Antibody Fv design against Fe2+ transport system protein A

The target was Fe2+ transport system protein A from the Bacteroidota/Chlorobiota group, or possibly one domain of it. Its site combined a methionine-rich helix with neighbouring loops and strands, mixing hydrophobic and charged side chains.

Target sequence: MNLSELAIGESATISAFTDQEMSVKLMEMGCLPGESVKLEQVAPLGDPIAITVAGYKLSLRKSEAATVLLTK

Starting Fv: VH: EVQLVQSGAEVKKPGASVKVSCKASGYTFTDYAMHWVRQAPGQGLEWIGGIILLIGSTKYRRKFQGRVTMTADTSTSTVYMELSSLRSEDTAVYYCTRRPGRGRPLPFDYWGQGTLVTVSS VL: DVQVTQSPSSLSASVGDRVTITCRSSQSVDDYLYANLVSWYLHKPGKAPQLLIYGNDNRASGVPDRFSGSGSGTDFTLTISSLQPEDFATYYCLQFFNTLYTFGQGTKVEIK

Structure prediction before any mutation:
């Protein structure tokens, strides 16, 4: 499953990335393999989304979230 | 007892390069990123860039892109910042500072003592 | 590019005064990797900067409780509830946004 598929209030663990360039940027933002993520909010139009990762809130587009693979 | 100890003051001529070192101790070196911040006389703090050791990634402020290189030697727990094509406006105190390599991208919790680099003809 | 503006640029105050410093960030409408992270630093001449506040409102270890941070969105505030002699310094906010770090221009707090 990927991060764009998480339900509000659901948590999962980052396992891998499908996009190399995006992964470097996401890891610079603290989204590393083994980090827990929780979906906090979805904007009224369904994009962007807000997650908690590494103890802080991060907003990203669903297309970016789709590059993040998760395990439960 | 986290310590970041920087190399000594440097005097350089315009057009030269400078390489400042920052030796870390008291923590697991690769668990943190190292960043560089400078302050020119009469000016505020300016972020230059950083190196994230966990992923081997560097990020520089655009104005320094092409003139700055940051590297690390994990065997000595030392980070280096090299700034080339020096100009008088590069005269500043240069600080290294760390942040967690895993976890949130802030804060900069420990700082080196600073290295004065003077660029004069 | 994100610009970070502090207000005021300088102020004169007496021991015991309440001091408020604000930090305002410009945000790009194109930015999609947004994190609302601000930290505050104290800087004295000849010394390294010192972390006071991180994550908008968390005091760093050993920082007295007269220092507090607040704010959300693009507007953030550092408050010193009762200024002490050791608090005369220059204060900087630092914003992390879209993998980049940007300092405010600084606020110099001087003794009146």
């Amino acid at each position: 499953m990927n991060l764009s598929e998480l339900a509000i209030g659901e948590s999962a663990t980052i396992s891998a990335f499908t996009d190399q360039e995006m992964s470097v940027k996401l890891m610079e933002m603290g989204c590393l393999p083994g980090e827990s993520v929780k979906l906090e909010q979805v904007a009224p139009l369904g994009d962007p989304i807000a997650i908690t990762v590494a103890g802080y809130k991060l907003s990203l587009r669903k297309s970016e979230a789709a590059t993040v693979l998760l395990t439960k | 007892e986290v310590q970041l100890v920087q190399s000594g003051a440097e005097v350089k001529k315009p057009g030269a390069s400078v390489k400042v070192s920052c030796k870390a101790s008291g923590y697991t070196f690769t668990d943190y990123a190292m960043h560089w911040v400078r302050q020119a006389p009469g000016q505020g703090l300016e972020w230059i860039g950083g190196i994230i050791l966990l992923i081997g990634s560097t990020k520089y402020r655009r104005k320094f892109q092409g003139r700055v290189t940051m590297t690390a030697d994990t065997s000595t727990s030392t980070v280096y910042m090299e700034l080339s094509s020096l100009r008088s406006e590069d005269t500043a105190v240069y600080y290294c500072t760390r942040r967690p390599g895993r976890g949130r991208p802030l804060p900069f919790d420990y700082w080196g003592q600073g290295t004065l680099v003077t660029v004069s003809s | 590019d994100v610009q970070v503006t502090q207000s005021p640029s300088s102020l004169s105050a007496s021991v015991g005064d309440r001091v408020t410093i604000t930090c305002r960030s410009s945000q790009s409408v194109d930015d999609y990797l947004y994190a609302n992270l601000v930290s505050w630093y104290l800087h004295k001449p000849g010394k390294a900067p010192q972390l006071l506040i991180y994550g908008n409102d968390n005091r760093a270890s050993g920082v007295p409780d007269r220092f507090s941070g607040s704010g959300s969105g693009t507007d953030f505030t550092l408050t010193i509830s009762s200024l002490q002699p050791e608090d005369f310094a220059t204060y900087y906010c630092l914003q992390f946004f879209n993998t980049l770090y940007t300092f405010g221009q600084g606020t110099k707090v001087e003794i009146k």

All structures and outcomes here were computed, and none came from measurement. HC and LC mark the binder's heavy and light chains, each numbered sequentially. At the start, the HC loops touched target M27, E28, L32, P33, E35 and Y56, while the LC loops met target K25, E28, M29, Y56, S59, R61 and E64.

Mutant 1. HC R to K at position 104, LC Y to P at position 34 and LC T to P at position 99 were together predicted to improve binding. HC K104 lay against target Y56, as the arginine had. LC P34, lacking a backbone NH, lost the hydrogen bond with target S59, and LC P99 met target V24 and K25 instead of E28 and M29. HC R99 gained a salt bridge to target E28 as HC S57 lost its hydrogen bond there. No single substitution could be credited, and all three entered the working design.

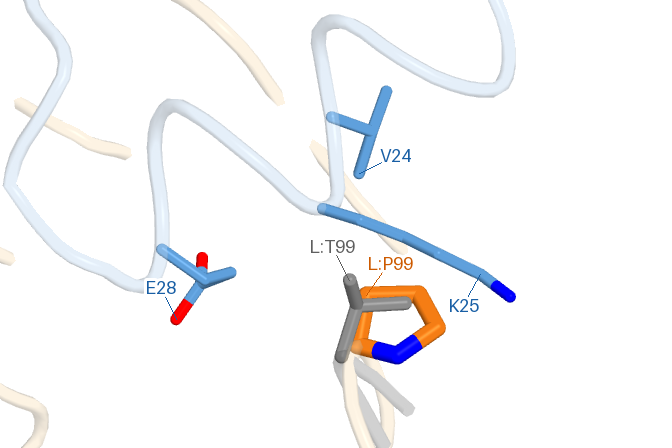
LC T to P at position 99 near target V24, K25 and E28, with the old binder overlaid on the new pose (old side chain gray, new orange, target blue). Here and below, any dashes link polar atoms that lie close in one sampled model; the text counts only contacts that most of the models share.

Mutant 2. Combining HC I to V at position 55 with LC P to T at position 34 was predicted to improve binding. The smaller valine kept target M27 and added P33. The threonine made no lasting contact, but nearby LC D31 formed a salt bridge with target R61, perhaps because removing proline let the loop adjust. Both substitutions were carried forward.

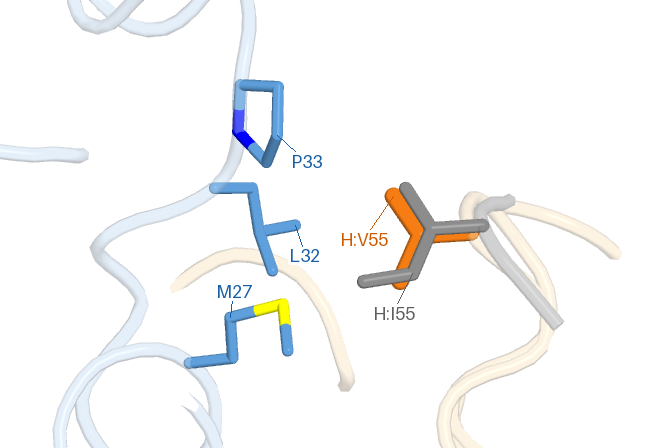
HC I to V at position 55, with target M27, L32 and P33.

Mutant 3. LC L to I at position 33 and LC N to Q at position 98 were predicted to impair binding severely. The isoleucine held target L26, L58 and E64 but lost L60, while the glutamine preserved the hydrogen bond to the target K25 backbone. Salt bridges from HC K59 to target E28 and LC D31 to target R61 disappeared. Isoleucine's branching may have fitted poorly, though its effect was not isolated. Neither was kept.

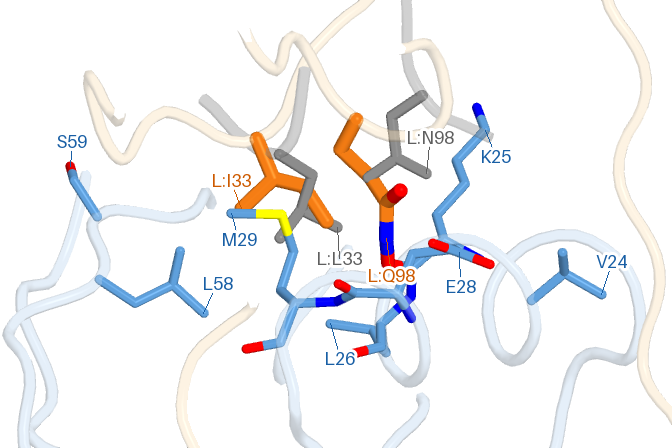
LC L to I at position 33 and N to Q at position 98, with target K25, L26, M29 and L58.

Mutant 4. HC K to W at position 104, paired with LC Y to N at position 101, was predicted to impair binding greatly. The tryptophan still rested on target Y56, but the asparagine lost the tyrosine's faint contact with target E28, and HC K59 lost its salt bridge there. Poorer pairing of that glutamate may have contributed. The working design stood.

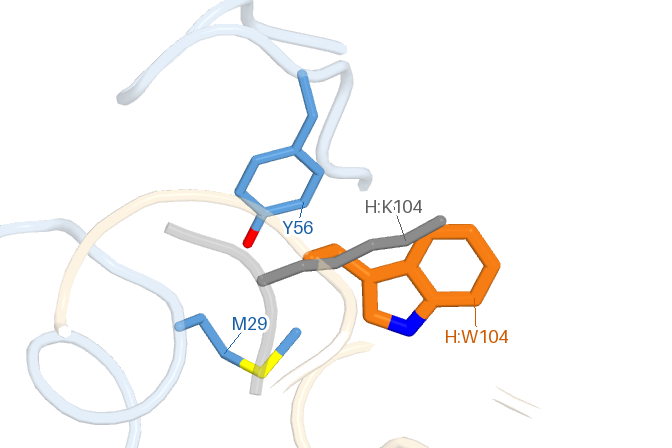
HC K to W at position 104, with target M29 and Y56.

Mutant 5. LC Y to Q at position 32 was predicted to leave binding about unchanged. The ring had lain against target P48, S59, L60 and R61, whereas glutamine found no stable partner, so those contacts apparently added little. The substitution was not adopted.

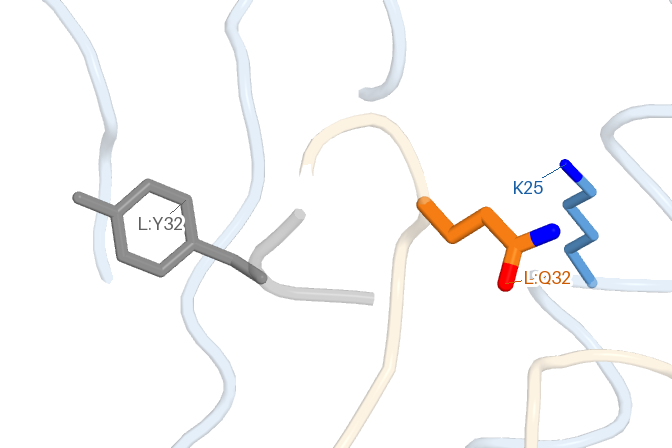
LC Y to Q at position 32 with target K25, the old binder overlaid on the new pose.

Mutant 6. On its own, HC G to L at position 101 was predicted to improve binding. Glycine had only grazed target L32, while leucine settled against both L32 and E28. HC R99 and R102 also packed against target E28 and L32, respectively. The added hydrophobic side chain probably filled space that glycine had left open, and it joined the working design.

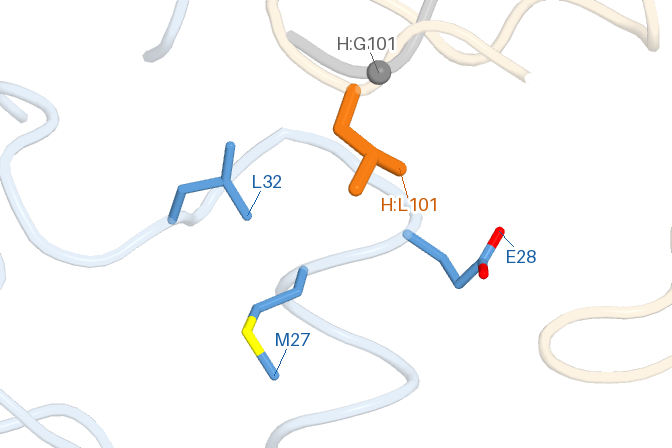
HC G to L at position 101, with target M27, E28 and L32.

Mutant 7. HC R to K at position 102 and HC G to F at position 103 were predicted to impair binding. The arginine had covered target L32 and formed a salt bridge with E35, and the shorter lysine did neither. The phenylalanine merely brushed target A54, apparently offering little in return. Both were dropped.

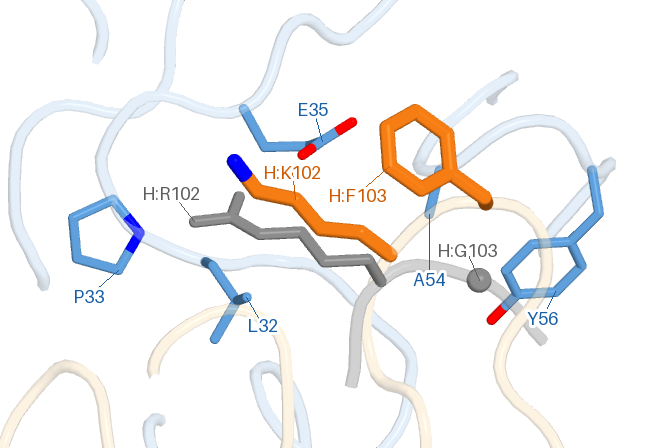
HC R to K at position 102 and G to F at position 103, with target L32, E35 and A54.

Mutant 8. Together, HC L to E at position 101 and LC L to W at position 33 were predicted to impair binding sharply. The glutamate gave up packing against target E28 and L32, plausibly because a negative charge suited neither neighbour. The tryptophan reached target L60 but lost K25, L26 and L58. The working design kept both leucines.

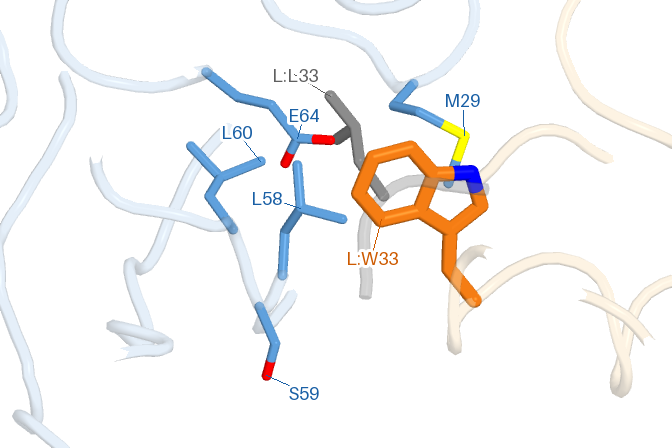
LC L to W at position 33 with target M29, L58, L60 and E64, the old binder overlaid on the new pose.

Mutant 9. Three HC substitutions, L to A at position 54, L to V at position 101 and P to R at position 105, were predicted to impair binding. Both shortened side chains drew back from target L32. The arginine retained target M29 and Y56 and added a hydrogen bond to the E28 backbone, which seemingly could not offset the lost hydrophobic cover. None was retained.

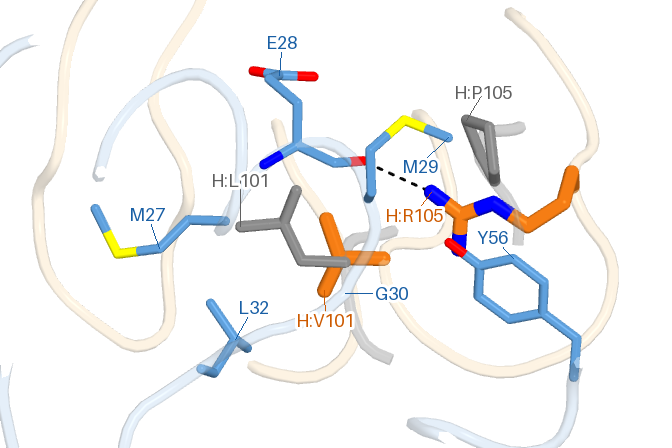
HC P to R at position 105 and L to V at position 101, with target E28, M29, L32 and Y56.

Mutant 10. LC N to D at position 98 with LC P to L at position 99 was predicted to impair binding heavily. The aspartate lost the hydrogen bond to the target K25 backbone. Although the leucine kept target K25 and added E28, the salt bridge from LC D31 to target R61 broke. The pair was discarded.

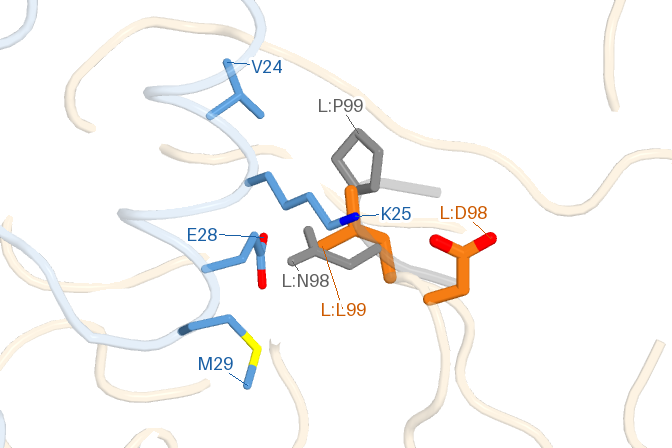
LC P to L at position 99 and N to D at position 98, with target K25 and E28.

Mutant 11. Introducing HC S to N at position 57 and LC D to S at position 31 was predicted to impair binding. The asparagine gained a hydrogen bond to target S23 and closer contact with M27. The serine removed a like-charge approach to target E64 but also the salt bridge to R61, which may have mattered more. The working design was unchanged.

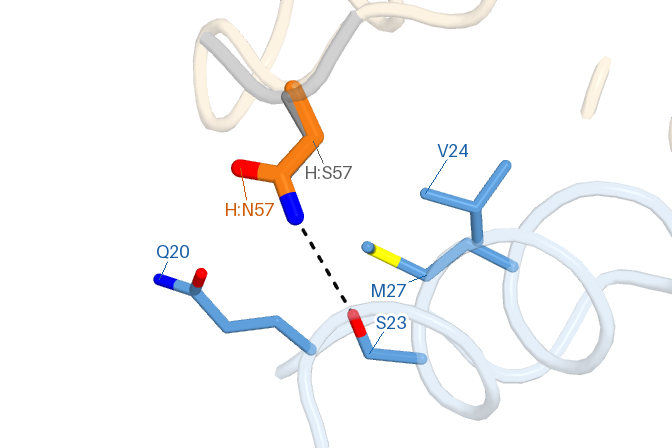
HC S to N at position 57, with target S23, V24 and M27.

Mutant 12. HC I to L at position 52, HC P to L at position 105 and LC D to N at position 31 were predicted to impair binding severely. HC L52 lost target V24, HC L105 left target M29 and Y56, and neutral LC N31 no longer paired with target R61. These losses could not be weighed separately, and all three substitutions were set aside.

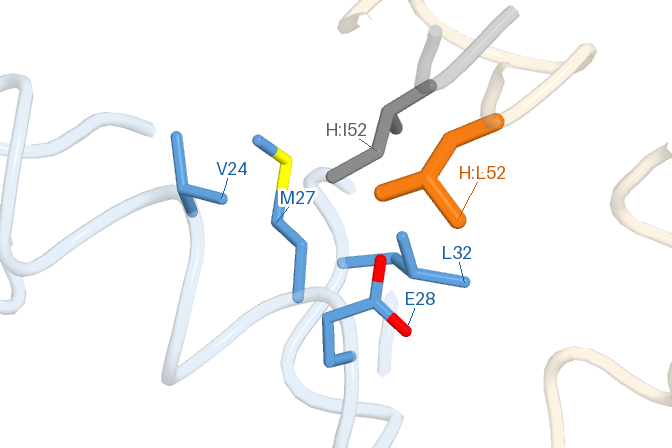
HC I to L at position 52, with target V24, M27 and E28.

Mutant 13. A combination of HC V to L at position 55, LC Y to Q at position 32 and LC L to W at position 33 was predicted to impair binding. The leucine added target F17, and the tryptophan exchanged target L58 for M22 and L60. The glutamine shed the tyrosine's packing, and LC D31 lost its salt bridge. The extra bulk may have displaced neighbouring contacts. Nothing was carried forward.

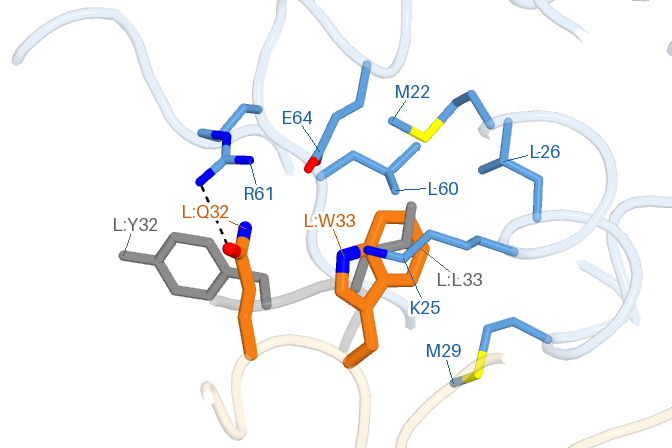
LC L to W at position 33 and Y to Q at position 32, with target M22, L60, R61 and E64.

Mutant 14. HC V to L at position 55 and HC K to L at position 59 were predicted to impair binding greatly. HC L55 lost target P33, while HC L59 lay against target E21 and V24, where lysine had only skimmed V24. Some packing was lost elsewhere, but the contacts did not explain so large an effect. Neither was adopted.

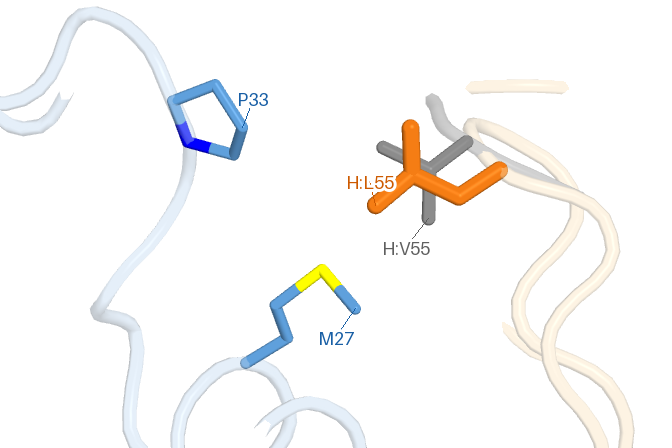
HC V to L at position 55, with target M27 and P33.

Mutant 15. LC N to D at position 98 alone was predicted to impair binding severely. Asparagine had lain against target K25 and hydrogen bonded to its backbone, whereas aspartate held no contact despite the lysine's opposite charge. A likely reason was that its side chain could not donate a hydrogen bond. The working design kept asparagine.

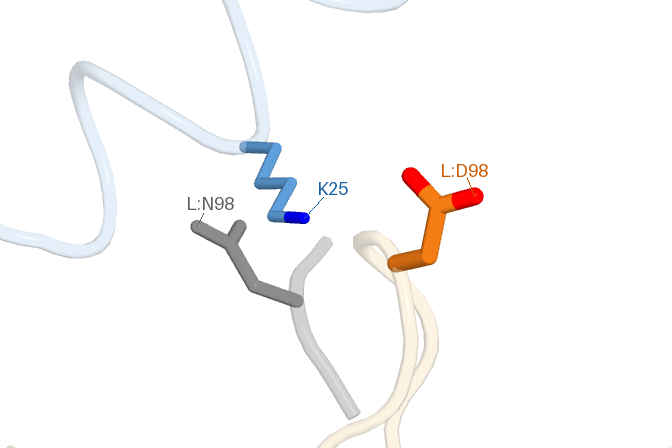
LC N to D at position 98 with target K25, the old binder overlaid on the new pose.

The best design was mutant 6, predicted to bind far better than the start, with a confidently modelled interface. It differed from the start at HC V55, L101 and K104 and LC T34 and P99.

Final Fv: VH: EVQLVQSGAEVKKPGASVKVSCKASGYTFTDYAMHWVRQAPGQGLEWIGGIILLVGSTKYRRKFQGRVTMTADTSTSTVYMELSSLRSEDTAVYYCTRRPLRGKPLPFDYWGQGTLVTVSS VL: DVQVTQSPSSLSASVGDRVTITCRSSQSVDDYLTANLVSWYLHKPGKAPQLLIYGNDNRASGVPDRFSGSGSGTDFTLTISSLQPEDFATYYCLQFFNPLYTFGQGTKVEIK

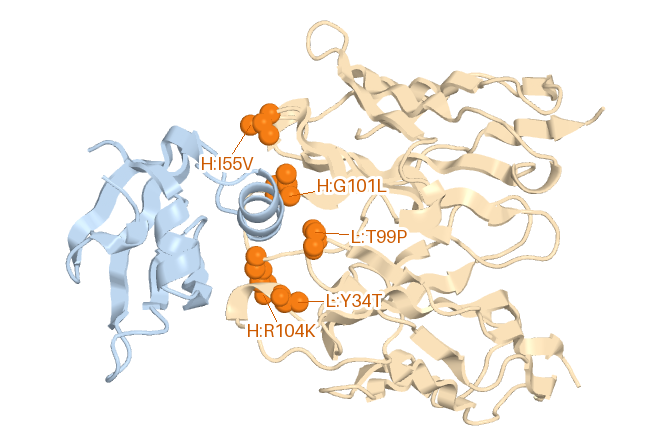
The whole final complex, with the target pale blue, the binder pale orange and side chains that differ from the start as orange spheres.

The predictions favored moderately sized hydrophobic side chains over the target's helix and adjoining loop. HC I52 and V55 covered target M27, HC L54 and L101 covered target L32, HC P105 met target M29 and Y56, and LC L33 sat among target L26, M29 and L58. Around them, the favored design paired HC R99 with target E28, HC R102 with target E35, LC D31 with target R61, and the amide of LC N98 with the target K25 backbone.

Single substitutions gave the clearest support to leucine at HC 101 and asparagine at LC 98, while the ring at LC 32 appeared dispensable. The predictions argued most directly against aspartate at LC 98. Less certainly, because substitutions came in groups, they disfavored isoleucine or tryptophan at LC 33, leucine at HC 55, shorter or acidic side chains over target L32, and loss of the salt bridges.